# Designing an antibody Fv against a bacterial DUF2188 domain-containing protein

Target sequence: MTKLPKYTLSHSDNRDRWELRQDKTHQLVKSFDTKADATAGGALSRALGQQGGSVKIEKLSGRYQEERTFPRSADPRKSKG

Starting Fv, numbered sequentially along each chain: VH: QVQLVQSGAEVKKPGSSVKVSCKASGGSISDQRVSWVRQAPGQGLEWMGWIYASEDYRNYAQKFQGRVIITADESSNTAYMELNSLKSEDTAVYYCAKKGDSSSNSDDDLYGTALDIWGQGTMVTVSS VL: DIVLTQTPLSLPVSLGDQASISCRSSQSLLDSDGYENFHWYLQKPGQSPKLLIYKVSNRASGVPDRFSGSGSGTDFTLKISRVEAEDLGVYFCSQNQTFDTITFGAGTKLELK

Here is the predicted structure of the unmutated complex.
């Protein structure tokens, strides 16, 4: 059982958008027009996919705001039969 | 489509203050910068500052530090610009402006920092 | 602060002419990602400014293809291939590269001879 991957949601000043990036690789996962778009309605969970992850959410200034944990997605399957 | 509607024209005496409102409809101002830009008669555009309302985070042009206060009321979706210690040189049209929405869930960065949405402007006249 | 210098300040034209407006930045606006937050606005008499070109060369919605922007670093140009009456007004260049501050050029008035 490995730890959940770690990500950061931060503001890109030159694009004026919010970017979700993996902490270790800096790979861009998804960008959003606003932080509200990124944090609403399961948007982060969908962007992370089945692996889930832990997302550090920054303020516009780059300072820490909060961290949200998204567990691995449940996959409804019939295991018997 | 987001629209910005500003309060009406004002006539002020030197030394007084003015507070101009900028109400948004068709979209929230909370998670985007709202900038204030002024234009004296026959002159160019001069940026005054912006507010990022959801974090109450502000930045002002050096020229206006100490005289300008930019605020917002998220519940009414309205930004405000207050300019204190008015002088005749402050006679100008005052605009609020913000970037347009991409309206897309894609990774697009189409607009960058461009100010696509502008209020109609508020004339503030400072005279004795 | 980054200073933008527009030339000319007044550009008299006849309808159908090609027009060219220059804007020079006191510092390079090109960042390491290749992004340049340099924009052009048109202000017609009695109206608010309107976004014309964003990020150097991209036309805003509804802007005719006779408008083109070009340049990089410190030197930027707006061209109008055939001036029409609706193009008359004042053109402003603008930058917001550092995010913290916005500056504008002094404006170029496009007017009939």
């Amino acid at each position: 059982m490995t730890k959940l991957p770690k990500y950061t949601l931060s503001h890109s000043d030159n694009r004026d958008r919010w970017e979700l990036r993996q902490d270790k690789t800096h790979q861009l996962v998804k960008s959003f027009d606003t932080k509200a778009d990124a944090t609403a309605g399961g948007a982060l969970s969908r962007a992370l996919g089945q692996q889930g992850g832990s997302v550090k959410i920054e303020k516009l200034s780059g300072r820490y705001q909060e961290e949200r944990t998204f567990p691995r997605s449940a996959d409804p399957r019939k295991s018997k039969g | 489509q987001v629209q910005l509607v500003q309060s009406g024209a004002e006539v002020k005496k030197p030394g007084s203050s003015v507070k101009v409102s900028c109400k948004a409809s068709g979209g929230s101002i909370s998670d985007q910068r709202v900038s204030w830009v002024r234009q004296a008669p026959g002159q160019g555009l001069e940026w005054m500052g912006w507010i990022y309302a959801s974090e109450d985070y502000r930045n002002y042009a050096q020229k206006f530090q100490g005289r300008v206060i930019i605020t917002a009321d998220e519940s009414s979706n309205t930004a405000y610009m207050e300019l204190n210690s008015l002088k005749s040189e402050d006679t100008a049209v005052y605009y609020c402006a913000k970037k347009g929405d991409s309206s897309s869930n894609s990774d697009d960065d189409l607009y960058g920092t461009a100010l696509d949405i502008w209020g109609q402007g508020t004339m503030v006249t400072v005279s004795s | 602060d980054i200073v933008l210098t527009q030339t000319p300040l007044s550009l008299p034209v006849s309808l159908g002419d090609q027009a060219s407006i220059s804007c020079r930045s006191s510092q390079s606006l090109l960042d390491s990602d290749g992004y340049e937050n340099f924009h052009w606005y048109l202000q017609k008499p009695g109206q608010s400014p309107k976004l014309l070109i964003y990020k150097v060369s991209n036309r805003a919605s509804g802007v005719p293809d006779r408008f083109s922007g070009s340049g990089s670093g410190t030197d930027f140009t707006l061209k109008i291939s055939r001036v029409e009456a609706e193009d008359l007004g004042v053109y402003f260049c603008s930058q917001n590269q550092t995010f913290d501050t916005i500056t504008f050029g002094a404006g170029t008035k496009l007017e009939l001879k």

All structures and effects on binding described here are computed estimates, not measurements.

## The CDR-H2 and CDR-H3 loops

Problem: Following heavy-chain Glu55Tyr, Tyr57Ile, Asp101Tyr and Asp107Gln, how does predicted binding compare with that of the reference, the best design so far?

Solution: It is far worse, so the starting design remains the reference. There, heavy-chain Glu55 forms a salt bridge with target Lys35, and Tyr57 rests against target Leu60 and Ser61. Losing these contacts may matter, but the mutant cannot be placed reliably, and no single mutation can be blamed.

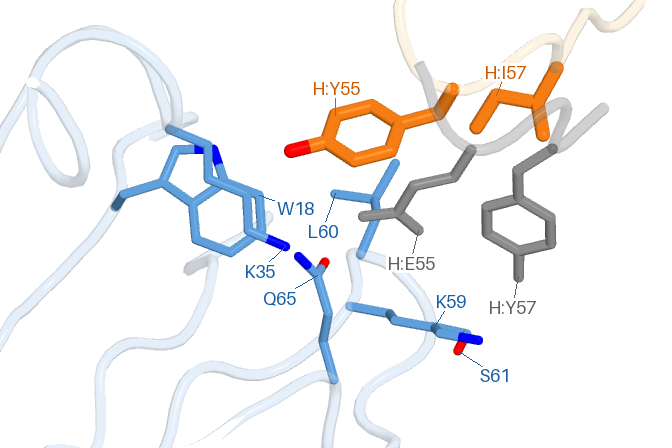
Heavy-chain Glu55Tyr and Tyr57Ile near target Lys35, Leu60 and Ser61, with old side chains gray, new ones orange and target residues blue. The close-ups each come from a single predicted structure, whose polar contacts are dashed; the description keeps to bonds found in a majority of the models.

Problem: Would you expect heavy-chain Glu55Thr and Lys99His to loosen the binder's hold?

Solution: Yes, the predicted hold loosens greatly, with no dependable pose. In the reference, heavy-chain Lys99 pairs with target Asp33 and hydrogen-bonds to the backbone of target Asp16. Threonine is neutral and histidine mostly so, which probably removes the charge pairing at both positions.

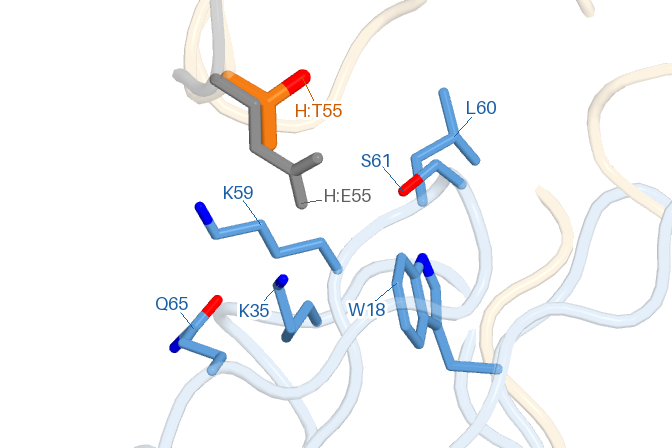
Heavy-chain Glu55Thr, overlaid on the reference pose, near target Lys35, Lys59 and Leu60.

## Around target residues 11 to 17 and the neighboring surface

Problem: Does binding survive heavy-chain Ser106Asn and light-chain Phe99Asp intact?

Solution: No, predicted binding weakens sharply, and the pose becomes uncertain. Heavy-chain Ser106 only grazes the target, whereas light-chain Phe99 lies against target His11, Asp13, Asp16 and Leu60. An aspartate there would give up the ring's packing and bring negative charge to an acidic patch.

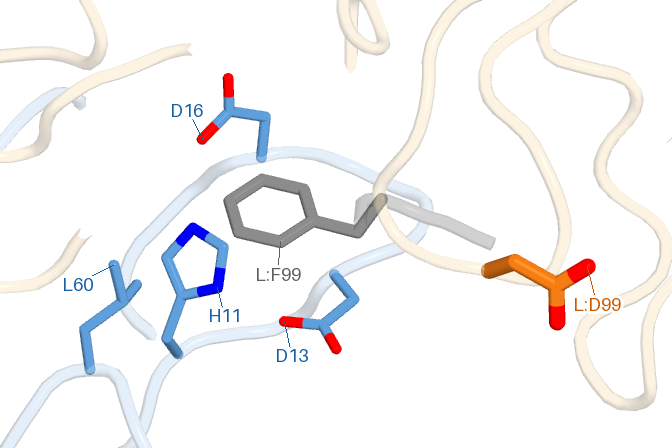
Light-chain Phe99Asp, overlaid on the reference pose, near target His11, Asp13, Asp16 and Leu60.

Problem: Do heavy-chain Asp108Asn and Gly112Thr give better affinity than the reference has?

Solution: No, predicted affinity is poorer. Both original residues touch the target only lightly, but their neighbors suffer: heavy-chain Asp107 loses its backbone hydrogen bond to target Ser31, and heavy-chain Asp109 leaves target Arg15. Replacing flexible glycine with branched threonine may reshape the loop.

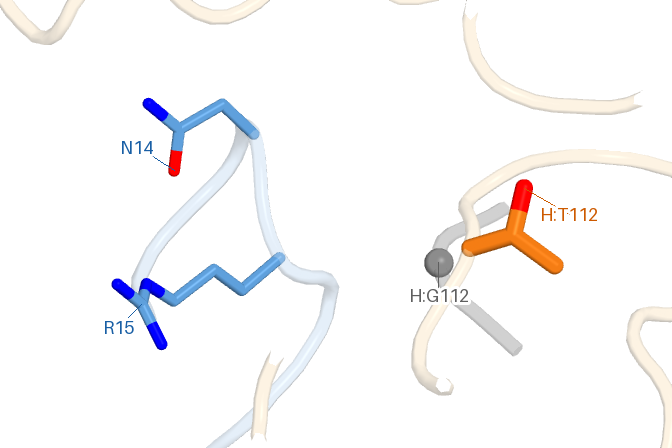
Heavy-chain Gly112Thr near target Asn14 and Arg15.

Problem: Do heavy-chain Gln32Tyr and light-chain Tyr35Val leave binding unchanged?

Solution: No, modelled binding falls steeply, and no trustworthy pose emerges. In the reference, heavy-chain Gln32 hydrogen-bonds to target Asp33, while light-chain Tyr35 lies along target Asn14 and Arg15, hydrogen-bonding to the latter. Valine lacks that reach and hydroxyl, and a ring at heavy-chain 32 may fit poorly.

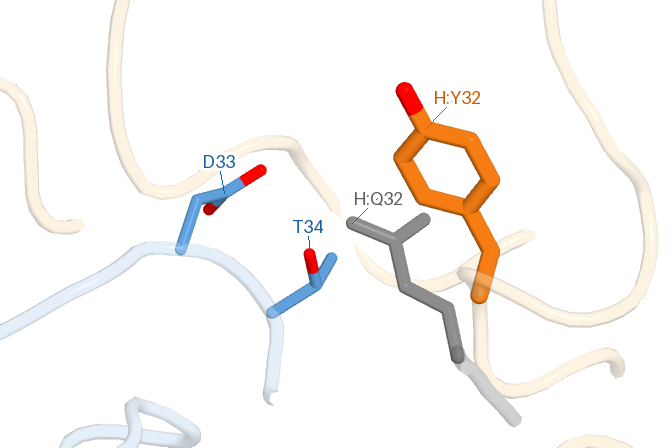
Heavy-chain Gln32Tyr, overlaid on the reference pose, near target Asp33 and Thr34.

Problem: Is binding preserved, improved or reduced following heavy-chain Glu55Asn and light-chain Asp31His?

Solution: It is predicted to be greatly reduced. Asparagine cannot form the salt bridge to target Lys35, and histidine may disrupt the hydrogen bond from light-chain Asp31 to target Asn14. Without a reliable mutant pose, both explanations are inferences.

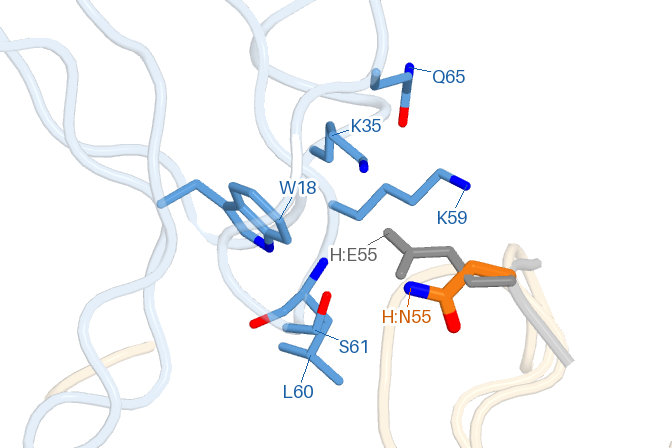
Heavy-chain Glu55Asn, overlaid on the reference pose, near target Lys35, Lys59 and Leu60.

Problem: Following heavy-chain Asp107Phe and Gly112Asn with light-chain Asn37Asp and Phe99Ser, how does the mutant compare with the reference?

Solution: It is predicted to bind far worse, and its placement is unclear. Light-chain Asn37 hydrogen-bonds to the backbone of target Asn14, and aspartate cannot replace it as a donor. Serine also lacks the broad packing surface of light-chain Phe99. Either loss could contribute, as could the heavy-chain mutations.

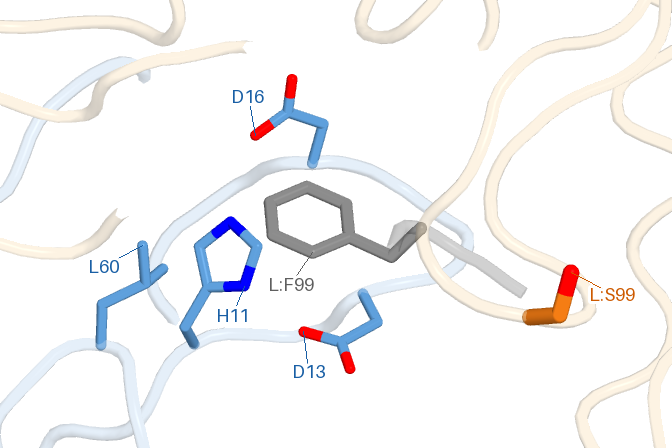
Light-chain Phe99Ser, overlaid on the reference pose, near target His11, Asp13, Asp16 and Leu60.

Problem: Would you expect heavy-chain Asp107Asn with light-chain Tyr35His and Phe99Tyr to loosen the hold?

Solution: Yes, the modelled hold loosens. Heavy-chain Asn107 still hydrogen-bonds to target Ser31, but light-chain His35 makes no lasting contact, and light-chain Asp33 loses its hydrogen bond to target Asn14. Light-chain Tyr99 gains one to target Asp16 while leaving target His11 and Leu60. The gain apparently fails to offset the losses.

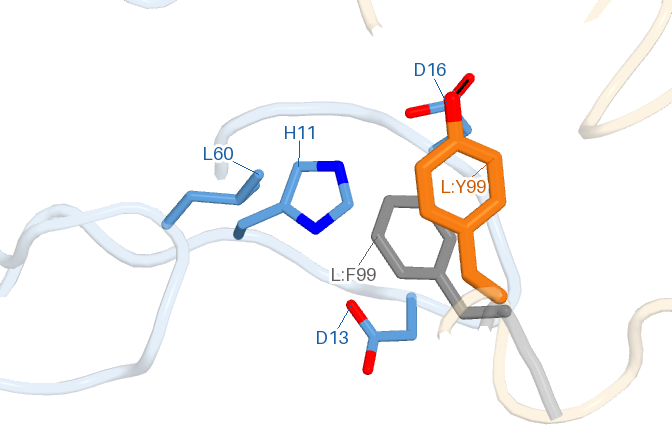
Light-chain Phe99Tyr near target His11, Asp13, Asp16 and Leu60.

## The rings around target Leu60

Problem: Does binding survive heavy-chain Tyr52Phe and Tyr57Ile with light-chain Phe99Ala intact?

Solution: No, predicted binding weakens. All three original rings touch target Leu60. The mutant docks differently, with heavy-chain Phe52 against target Lys56 and Glu67, heavy-chain Ile57 disengaged, and light-chain Ala99 brushing target Tyr64. This suggests that the rings together help set the orientation.

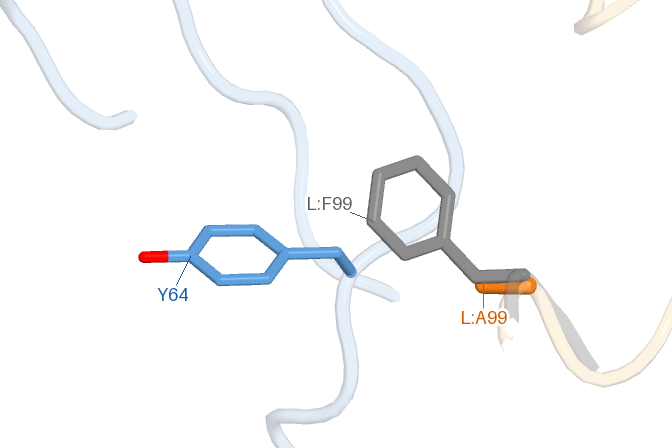
Light-chain Phe99Ala near target Tyr64, with the reference binder overlaid on the mutant's pose.

## Heavy-chain loops facing target Asp33 to Lys35

Problem: Do heavy-chain Asp101Arg, Ser103Pro and Thr113Pro give better affinity than the reference has?

Solution: Yes, predicted affinity is better, and this mutant becomes the reference. Heavy-chain Asp101 sits near the like charge of target Asp33, so arginine probably relieves repulsion, although it makes only slight contact here. Heavy-chain Pro113 settles against target Asp16, and Pro103 grazes target Arg17. The prolines may also stiffen the loop, but the three contributions cannot be separated.

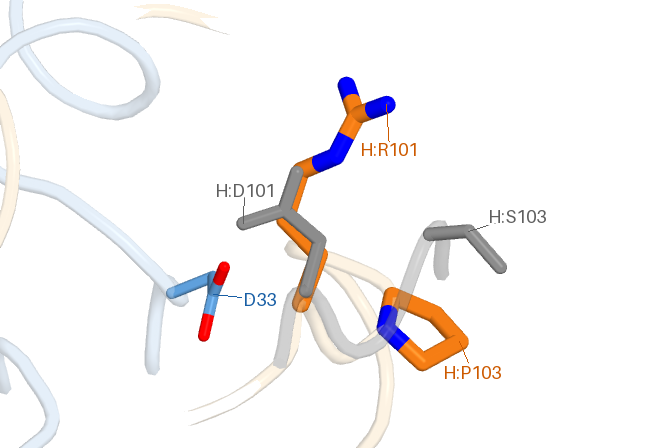
Heavy-chain Asp101Arg and Ser103Pro with target Asp33.

Problem: Do heavy-chain Glu55Phe, Ser102Arg and Asp108Tyr leave binding unchanged?

Solution: No, computed binding drops far below the new reference, with no credible pose. Phenylalanine cannot form a salt bridge with target Lys35, and a long arginine may disturb the hydrogen bond from the backbone of heavy-chain Ser102 to target Asp33.

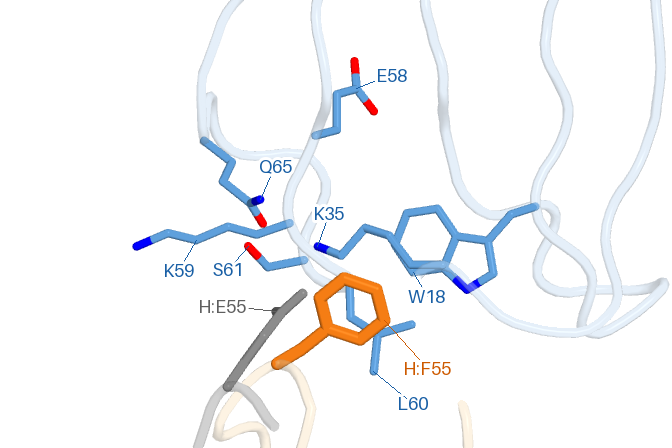
Heavy-chain Glu55Phe, overlaid on the reference pose, near target Lys35, Lys59 and Leu60.

Problem: Is binding preserved, improved or reduced following heavy-chain Tyr52Gln and Ser102Trp with light-chain Asn37His?

Solution: Predicted binding is severely reduced, and the pose is unresolved. Glutamine removes a ring from target Leu60. The bulkier tryptophan and histidine may crowd the sites where the reference hydrogen-bonds to target Asp33 and Asn14, respectively.

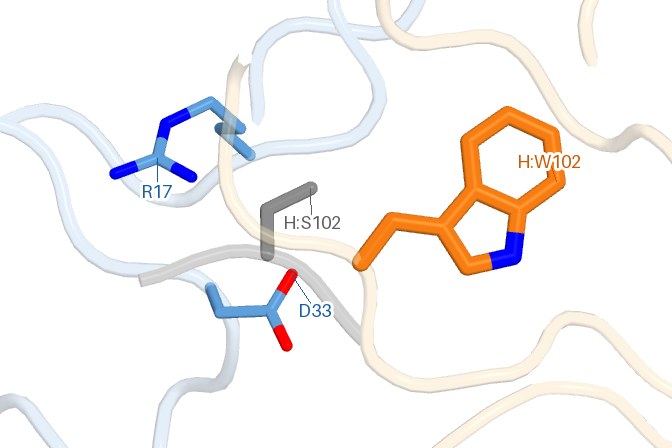
Heavy-chain Ser102Trp near target Arg17 and Asp33.

Problem: Following heavy-chain Asp31Gln, Glu55Gln and Asp107Gln, how does binding compare with the reference?

Solution: It is expected to be far worse, with no reliable placement. Glutamine keeps the size of heavy-chain Glu55 but not its charge, again suggesting that the salt bridge matters. However, heavy-chain Asp31 touches target Thr34, and the Asp107 backbone now hydrogen-bonds to target Arg15, so those mutations may also count.

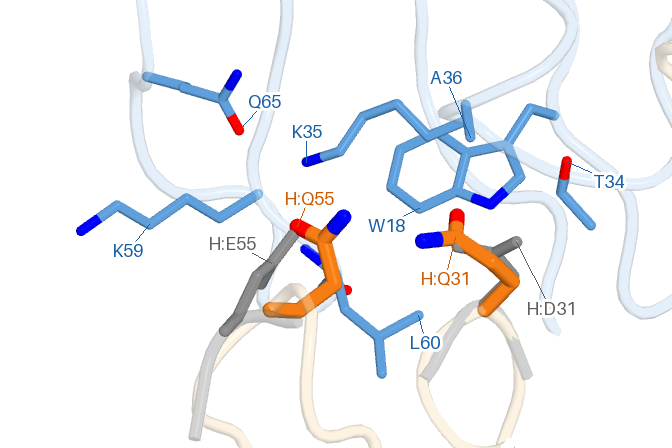
Heavy-chain Glu55Gln and Asp31Gln, overlaid on the reference pose, near target Thr34, Lys35 and Lys59.

Problem: Would you expect heavy-chain Asp31Ile and Glu55Lys to loosen the hold?

Solution: Yes, the predicted hold is much looser, and the pose is doubtful. Lysine would face target Lys35 and Lys59, probably turning attraction into repulsion, while isoleucine puts a nonpolar group beside target Thr34.

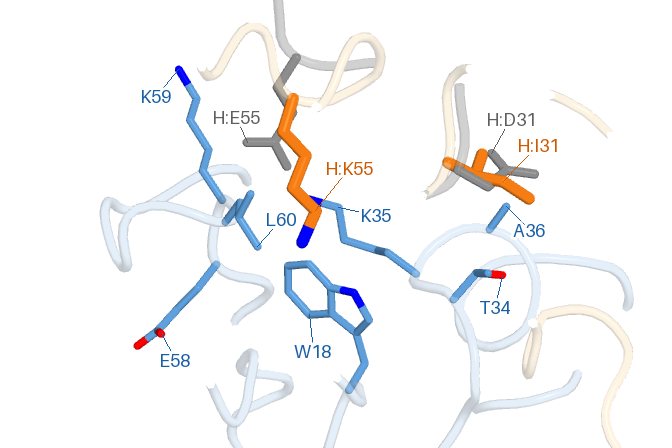
Heavy-chain Glu55Lys and Asp31Ile, overlaid on the reference pose, near target Thr34, Lys35 and Lys59.

Problem: Does binding survive heavy-chain Glu55Asp and Asp108Gly intact?

Solution: Yes, and it is predicted to improve, making this mutant the reference. Heavy-chain Asp55 keeps the salt bridge to target Lys35, the contact with Lys59 and the hydrogen bond to the Leu60 backbone, though it no longer packs against Leu60. Glycine gives up a faint contact with target Arg17. The retained charge plausibly explains why aspartate is tolerated, but the contacts do not explain the gain.

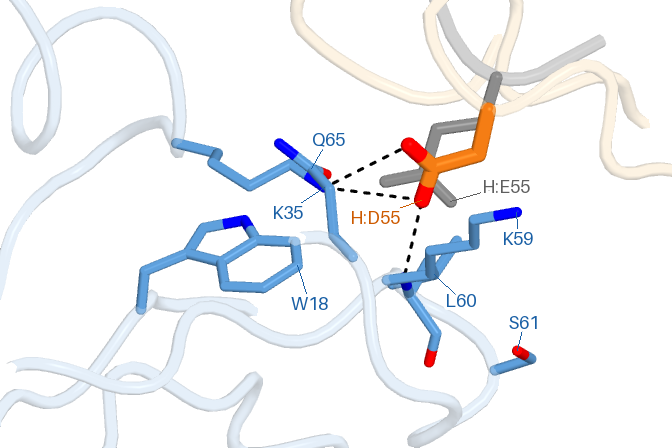
Heavy-chain Glu55Asp near target Lys35, Lys59 and Leu60.

## The periphery

Problem: Do heavy-chain Ser28Thr and Gly108Asp with light-chain Asn58Asp and Asp100Lys give better affinity than the reference has?

Solution: Yes, computed affinity is better, and all four mutations are kept. Restored heavy-chain Asp108 again grazes target Arg17, and the other positions make no persistent contact before or after. Direct contacts leave this improvement unexplained.

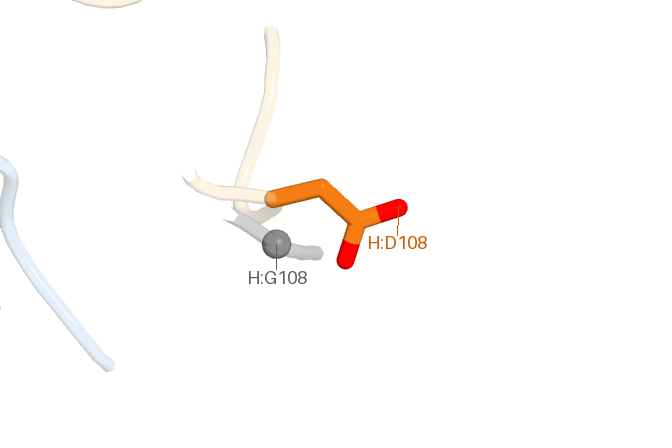
Heavy-chain Gly108Asp, with no target residue close enough to be drawn.

## What the target asks of a binder

The last mutant is the best overall, predicted to bind far better than the start, with a confidently modelled interface. It carries heavy-chain Ser28Thr, Glu55Asp, Asp101Arg, Ser103Pro and Thr113Pro, plus light-chain Asn58Asp and Asp100Lys.

Final sequence: VH: QVQLVQSGAEVKKPGSSVKVSCKASGGTISDQRVSWVRQAPGQGLEWMGWIYASDDYRNYAQKFQGRVIITADESSNTAYMELNSLKSEDTAVYYCAKKGRSPSNSDDDLYGPALDIWGQGTMVTVSS VL: DIVLTQTPLSLPVSLGDQASISCRSSQSLLDSDGYENFHWYLQKPGQSPKLLIYKVSDRASGVPDRFSGSGSGTDFTLKISRVEAEDLGVYFCSQNQTFKTITFGAGTKLELK

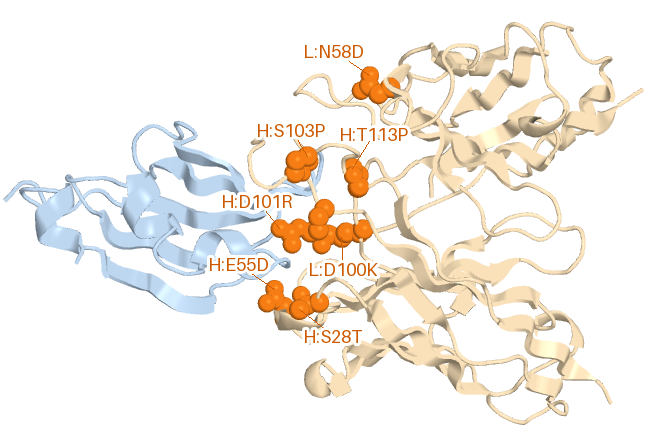
The final complex, with the target pale blue, the binder pale orange and side chains that differ from the start as orange spheres.

The predictions favor matched charges on the heavy chain: an acid at 55 for target Lys35, lysine at 99 for target Asp16 and Asp33, and arginine at 101, which in the final design forms salt bridges with target Asp33 and Asp37. They also favor heavy-chain Trp50, Tyr52 and Tyr57 around target Leu60, a small serine at heavy-chain 102, and prolines at heavy-chain 103 and 113. Light-chain Phe99 covers target His11, Asp13 and Asp16, while light-chain Asp31, Tyr35 and Asn37 supply hydrogen bonds to target Asn14 and Arg15.

Because the mutations come in groups, each preference is an inference. With that caution, the predictions argue against neutral or positive residues at heavy-chain 55, replacing heavy-chain Gly112, and swapping the interface's aromatic rings for smaller or more polar side chains.